The binder covers a patch of short helices and loops on a halobacterial output domain-containing protein from Natrinema, where acidic side chains lie among aromatic rings, prolines and other nonpolar groups. The binder is a nanobody (VHH). All structures and binding effects here come from computation rather than measurement.

Target: MVSKTTWDRESGKTPVRAVISAVATATGIDSFELPPLYETIDPDALNTLFLSGSGDPGTRIRFRYAGYRVTVQRDGTVRVQPGPDV

Starting nanobody: QVQLVESGGGLVQAGGSLRLSCGASGTDLSLYAVGWYRQASGKQRELVASIMAYFPPEYADSVKGRFTISRDNAKNTVYLQMNSLKPEDTAVYYCKAVRWIRGEYYGYWGQGTQVTVSS

Predicted starting complex, target first:
Amino acid sequence: MVSKTTWDRESGKTPVRAVISAVATATGIDSFELPPLYETIDPDALNTLFLSGSGDPGTRIRFRYAGYRVTVQRDGTVRVQPGPDV
Amino acid sequence: QVQLVESGGGLVQAGGSLRLSCGASGTDLSLYAVGWYRQASGKQRELVASIMAYFPPEYADSVKGRFTISRDNAKNTVYLQMNSLKPEDTAVYYCKAVRWIRGEYYGYWGQGTQVTVSS
């Protein structure tokens, strides 16, 4: 299952918030029941990377979280794809 | 032994307010993510609000703007402030506390408290 959502500087929907929401949607698990994101990636660093300023428009970050592959892009896209393991 | 106890439920007229409490014993609730669920008679249990570290509180669309979840770590308690109550909010309300320790999931439910909103 692929889940997709967006982050947006002006609305206050941060990259961290979008990641957690997208994984919750992909899993059907309520967001507060998911593994803590900070054990995978520093939430403040993730937000700062995309919210703090300019950068290459093609910038993306990929990581594994809750058994999924998560991609965050500067254009506001967050994608969640199933991991390879069971 | 971890125990969660809800309180603050009762009968209230539409437009009224109630504050639910989820108190914990046997653990430090500040270490947990906490959610409030409700289950109306004959319906599936639904999440209405949640609070966790590094993330703003979240709310179901049906309660957004009316309900507020909060945490008082000194009292080892999580609250659900429910304002502008409607008959549709009538349900048994449950708190759930969740923690992950070394990749293992731990979840605990309270026994529930009845909220009844009369028209």

Numbering runs sequentially along each chain, not by an antibody scheme. At the start, target Phe32 is surrounded by binder Ala33, Tyr37, Leu47, Ser50, Met52, Lys96 and Val98. Its neighbour Glu33 forms a salt bridge with binder Lys96 and hydrogen bonds with binder Tyr37 and Tyr105. Each trial is built on and compared with the baseline, meaning the best design so far.

## Trial 1: positions 54 and 57

The CDR2 swaps p.Tyr54Arg + p.Pro57Asp have a positive predicted effect and become the baseline. Arg54 keeps the tyrosine's packing against target Tyr38 and Pro43 and adds salt bridges to Asp42 and Asp44. Binder Asp57 just grazes target Arg17, where proline had no steady contact. The new charge pairing is the likelier explanation, though the swaps are not tested separately.

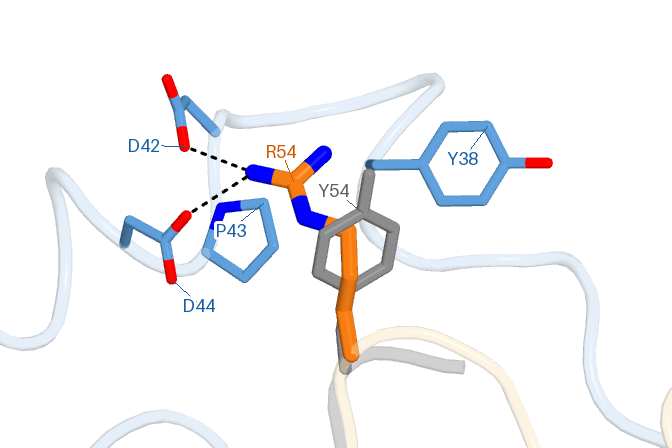
The p.Tyr54Arg swap, with the old side chain gray, the new one orange, and target Tyr38, Asp42, Pro43 and Asp44 blue. Each close-up shows one of several predicted models, with close polar atoms joined by dashes; some don't hold up in repeat predictions, and the text doesn't count them.

## Trial 2: position 54

For p.Arg54Leu, the predicted effect is negative, so arginine stays. Leucine only brushes target Val16 and Pro43 and cannot form salt bridges with the aspartates. Binder Phe55 also loses target Val16, and binder Lys96 its packing against Phe32. This acidic edge appears to prefer a long, positively charged side chain.

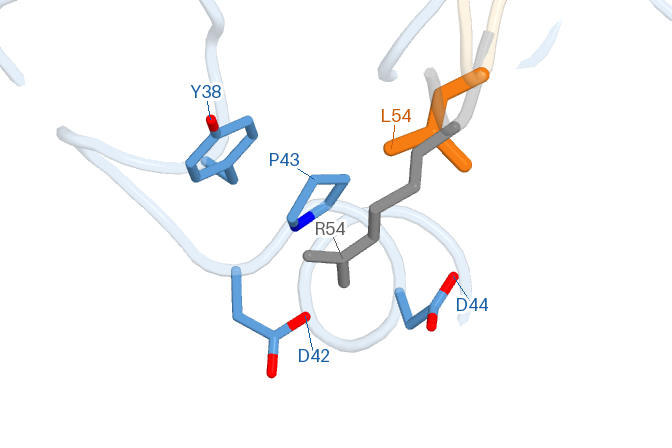
The p.Arg54Leu swap beside target Tyr38, Asp42, Pro43 and Asp44.

## Trial 3: position 52

With p.Met52Gly in CDR2, the prediction is negative and the baseline stands. Methionine lies against target Ser31 and Phe32, whereas glycine makes no lasting contact. Binder Arg54 also loses its salt bridges, and Phe55 leaves target Arg17, suggesting that glycine's flexibility unsettles the surrounding loop.

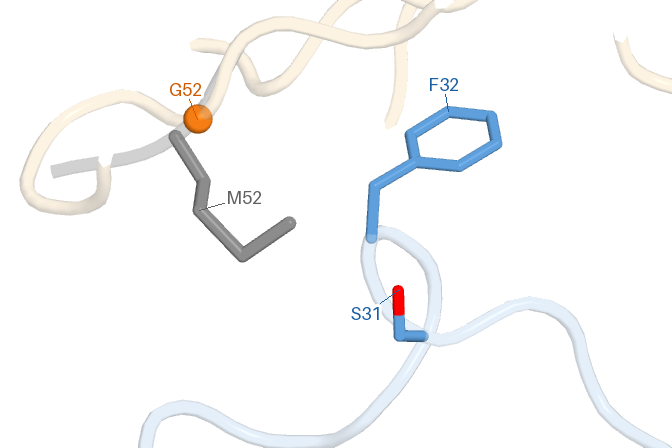
The p.Met52Gly swap with target Ser31 and Phe32.

## Trial 4: position 50

The CDR2 swap p.Ser50Arg has a strongly negative predicted effect and is dropped. Serine sits against target Phe32, but the arginine variant cannot be placed reliably on the target. A long, charged side chain probably has no room beside that ring.

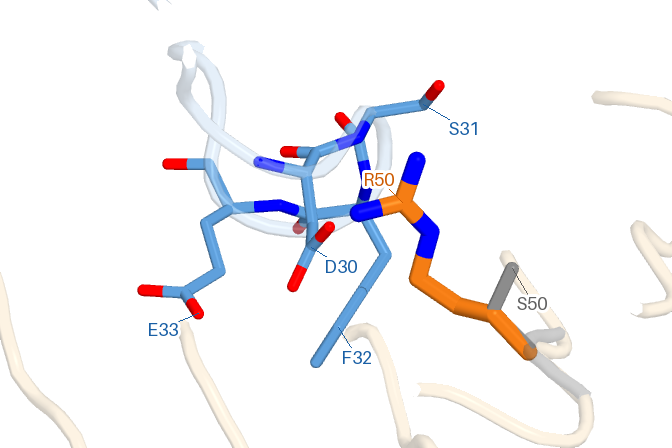
The p.Ser50Arg swap, laid onto the earlier pose, with target Asp30 through Glu33.

## Trial 5: positions 55 and 100

Together, p.Phe55Trp + p.Trp100Ile are strongly negative in the prediction, and neither is kept. In the baseline, Phe55 touches target Val16, Arg17 and Ile20. Trp100, in CDR3, covers target Leu34, Pro35 and Pro36 and hydrogen-bonds to the backbone of Glu33 and Leu34. The variant has no dependable binding geometry. Isoleucine lacks tryptophan's broad face and ring NH, but added bulk at 55 could also be responsible.

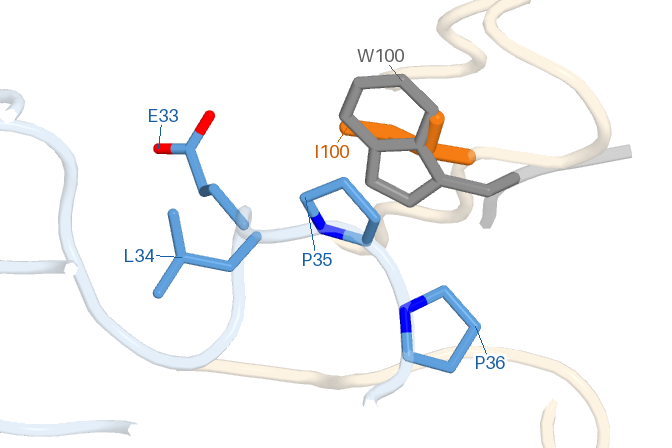
The p.Trp100Ile swap, overlaid on the earlier pose, with target Glu33 through Pro36.

## Trial 6: position 35

The predicted effect of p.Gly35Tyr in CDR1 is strongly negative, so glycine remains. Gly35 only skims target Phe32, and with tyrosine no convincing complex emerges. Glycine's lack of a side chain may be what leaves space for the target's ring.

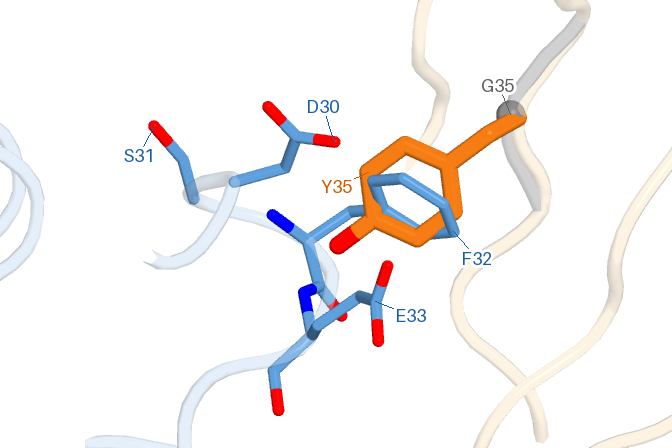
The p.Gly35Tyr swap, placed on the earlier pose, near target Asp30 through Glu33.

## Trial 7: positions 96 and 98

In CDR3, p.Lys96Tyr + p.Val98His give a large negative predicted effect and are discarded. Both original residues rest against target Phe32 and Glu33, with lysine supplying a salt bridge to Glu33. The variant's placement is uncertain, so the lost charge and crowding by the new rings are only plausible causes.

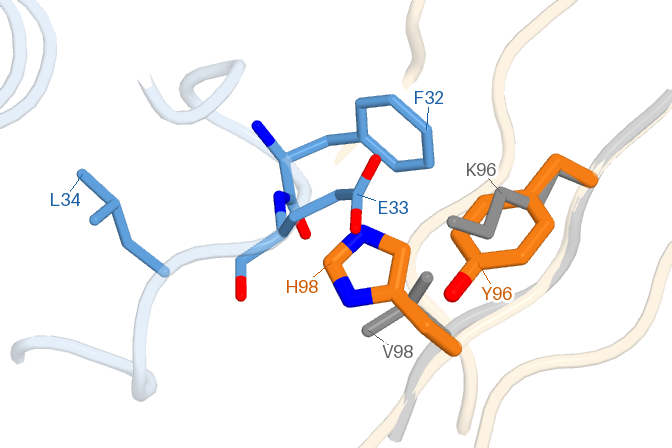
The swaps p.Lys96Tyr + p.Val98His, laid onto the earlier pose, with target Phe32, Glu33 and Leu34.

## Trial 8: positions 50 and 56

For p.Ser50Pro + p.Pro56Lys, the prediction is strongly negative, leaving the baseline unchanged. Ser50 normally meets target Phe32 and Pro56 meets target Arg17, but the variant finds no reliable fit. Proline might distort the strand at 50, while lysine would bring positive charge close to an arginine.

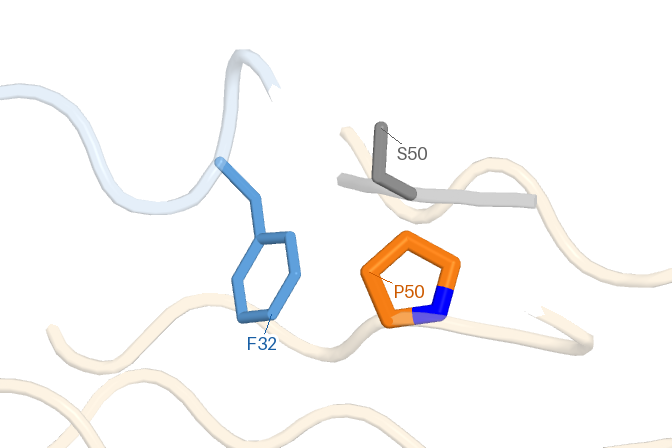
The p.Ser50Pro swap next to target Phe32.

## Trial 9: position 55

The swap p.Phe55Ile has a positive predicted effect and joins the baseline. Isoleucine trades the ring's contacts with target Val16, Arg17 and Ile20 for packing against Pro43, and the backbone of binder Pro56 gains a hydrogen bond to Arg17. A smaller hydrophobic residue may let CDR2 settle more comfortably.

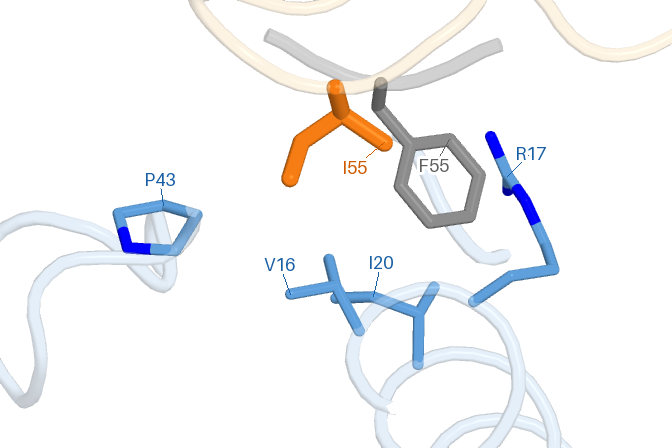
The p.Phe55Ile swap among target Val16, Arg17, Ile20 and Pro43.

## Trial 10: positions 54 and 100

Combining p.Arg54Gln + p.Trp100Val produces a strongly negative predicted effect, and neither carries forward. No trustworthy complex is modelled. Glutamine lacks the charge that pairs with target Asp42 and Asp44, and valine is probably too small to replace tryptophan across target Leu34 to Pro36. Either loss could matter.

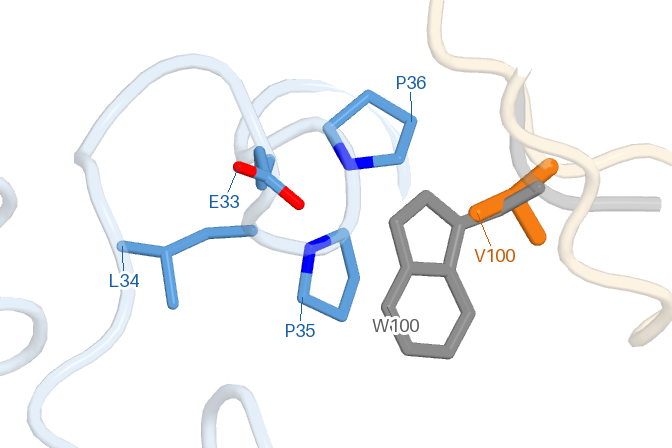
The p.Trp100Val swap, superimposed on the earlier pose, with target Glu33 through Pro36.

## Trial 11: positions 52 and 105

With p.Met52Ala + p.Tyr105Arg, the predicted effect is positive, making this the new baseline. In CDR3, Arg105 replaces tyrosine's hydrogen bond to target Glu33 with a salt bridge, while Ala52 retains only a light touch on target Phe32. Binder Ile55 leaves target Pro43, and Pro56 exchanges its hydrogen bond to target Arg17 for packing. The added charge pairing may outweigh the reduced contact at 52, but neither swap is isolated.

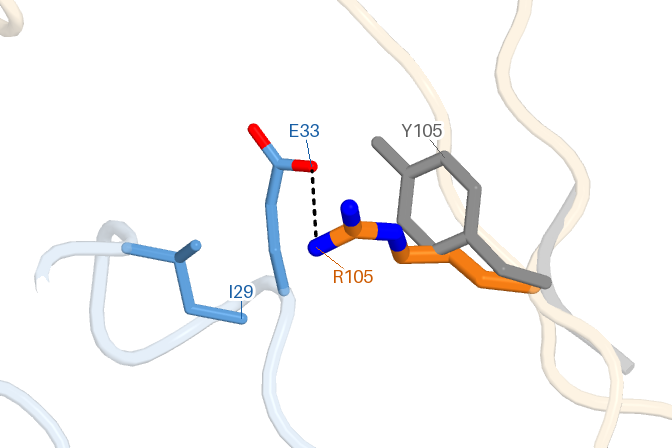
The p.Tyr105Arg swap with target Ile29 and Glu33.

## Trial 12: position 98

The prediction for p.Val98Lys is strongly negative, so valine stays. Val98 sits against target Glu33, which might seem a natural partner for lysine, yet the variant has no well-defined bound position. With binder Lys96 and Arg105 already engaging that glutamate, another long cation may crowd or repel them.

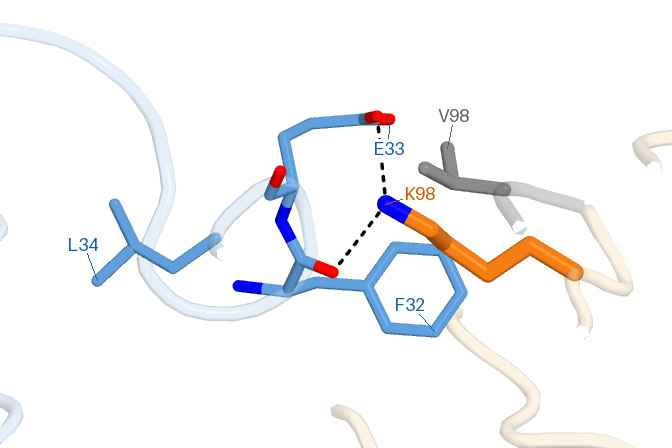
The p.Val98Lys swap beside target Phe32, Glu33 and Leu34.

## Trial 13: positions 54 and 58

The pair p.Arg54Met + p.Glu58Tyr has a large negative predicted effect and is set aside. Methionine preserves packing against target Tyr38 and Pro43 but loses the salt bridges to Asp42 and Asp44. Binder Glu58 by now forms a salt bridge with target Arg17, whereas Tyr58 finds no steady partner. Binder Ala53 also loses target Tyr38. Packing alone seems a poor substitute for CDR2's charge pairs, although each swap's share is unknown.

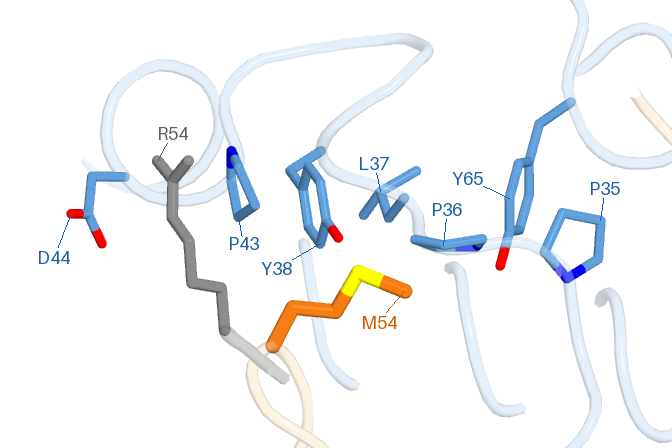
The p.Arg54Met swap with target residues including Tyr38, Pro43 and Asp44.

## Trial 14: position 35

Introducing p.Gly35Arg is strongly negative in the prediction, and the baseline holds. Glycine lies just within reach of target Phe32, and the arginine variant cannot be positioned with confidence. Since tyrosine fares similarly, size is a likelier problem than charge.

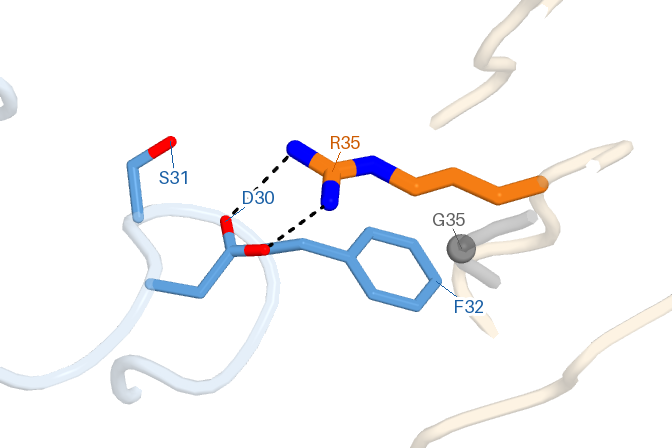
The p.Gly35Arg swap near target Asp30, Ser31 and Phe32.

## Trial 15: position 98

For p.Val98Pro, the predicted effect is strongly negative, and the swap is dropped. Proline keeps valine's contact with target Glu33 and also reaches Phe32, while binder Lys96 loses its packing against that ring. These small changes do not explain so large an effect, though proline's backbone constraints might contribute.

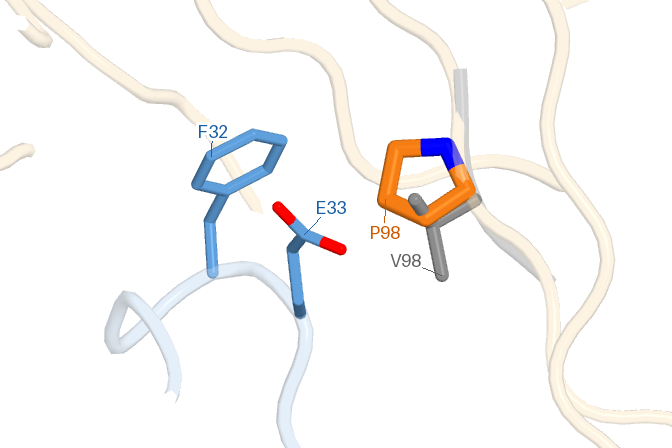
The p.Val98Pro swap with target Phe32 and Glu33.

## Trial 16: positions 55 and 105

The swaps p.Ile55Tyr + p.Arg105Phe yield a strongly negative predicted effect and are not kept. Ile55 now touches target Ile20; tyrosine adds Val16 and Leu37, including a hydrogen bond to the Leu37 backbone. However, Phe105 merely rests against target Glu33 without a salt bridge, and binder Ala53 and Lys96 lose their packing against target Tyr38 and Phe32, respectively. Extra contacts at one position need not improve the whole interface.

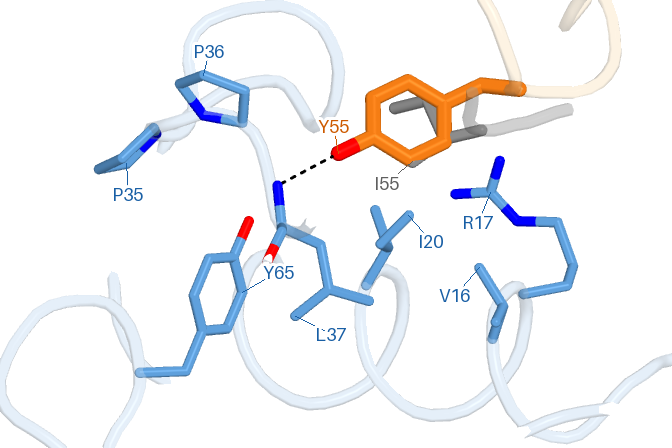
The p.Ile55Tyr swap with target residues including Val16, Ile20 and Leu37.

## Trial 17: positions 33 and 100

With p.Ala33Ser + p.Trp100Phe, the predicted effect is negative, so the baseline remains. In CDR1, Ser33 keeps alanine's packing against target Phe32 and adds a hydrogen bond to its backbone. Phe100 covers target Glu33 through Pro36 but lacks tryptophan's hydrogen bonds to the backbone there. That loss may outweigh serine's new bond, though serine could carry its own cost.

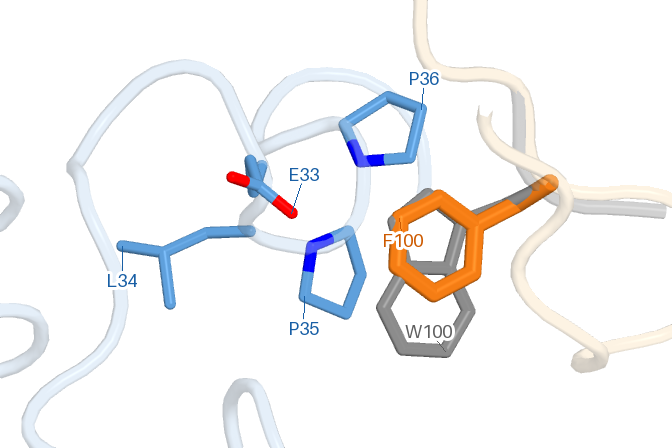
The p.Trp100Phe swap alongside target Glu33 through Pro36.

## Trial 18: positions 33 and 55

The predicted effect of p.Ala33Trp + p.Ile55Met is strongly negative, and both are discarded. In the baseline, Ala33 meets target Phe32 and Ile55 meets target Ile20; the variant has no credible bound arrangement. Tryptophan may overfill the space around Phe32, but methionine's role cannot be separated out.

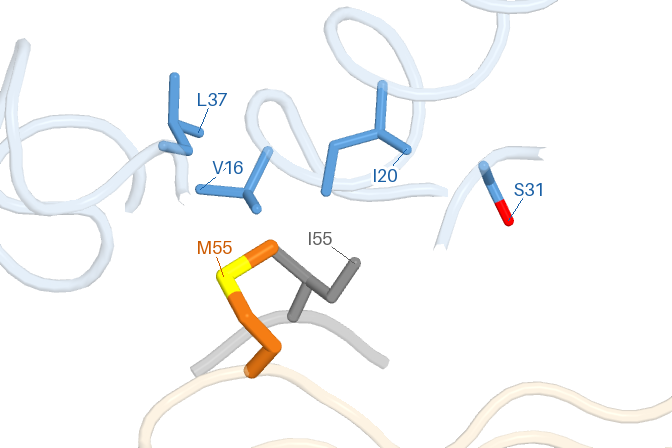
The p.Ile55Met swap with target Val16, Ile20, Ser31 and Leu37.

## What this target wants

The best design carries p.Met52Ala + p.Tyr54Arg + p.Phe55Ile + p.Pro57Asp + p.Tyr105Arg. Relative to the start, the predicted effect is strongly positive, and the interface is modelled with confidence.

Final nanobody: QVQLVESGGGLVQAGGSLRLSCGASGTDLSLYAVGWYRQASGKQRELVASIAARIPDEYADSVKGRFTISRDNAKNTVYLQMNSLKPEDTAVYYCKAVRWIRGERYGYWGQGTQVTVSS

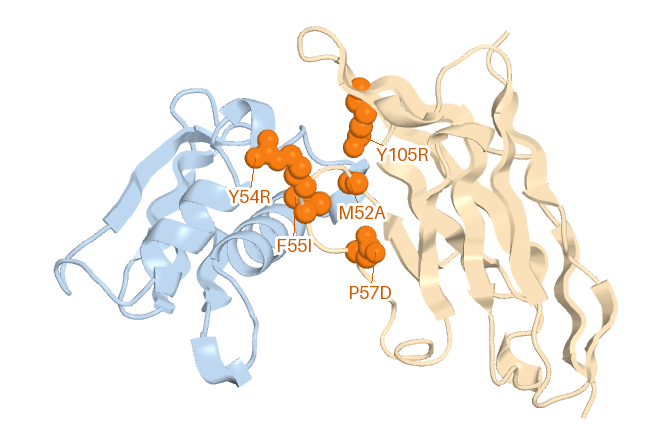
The final complex, with the target pale blue, the binder pale orange and side chains that differ from the start as orange spheres.

The predictions favor a pocket for target Phe32, with small binder residues at 33, 35 and 50 beside framework Tyr37 and Leu47. Around it they favor matched charges: binder Lys96 and Arg105 against target Glu33, Arg54 against target Asp42 and Asp44, and Glu58 against target Arg17. Of these, only Arg54 is supported by a single swap.

They also favor compact hydrophobic residues at binder positions 55 and 98, and tryptophan at 100 to cover the target's Leu34 to Pro36 loop while hydrogen-bonding to the backbone, although that position changes only in paired swaps. They argue against bulky residues in the Phe32 pocket, glycine at 52, lysine or proline at 98, and trading salt bridges for neutral packing.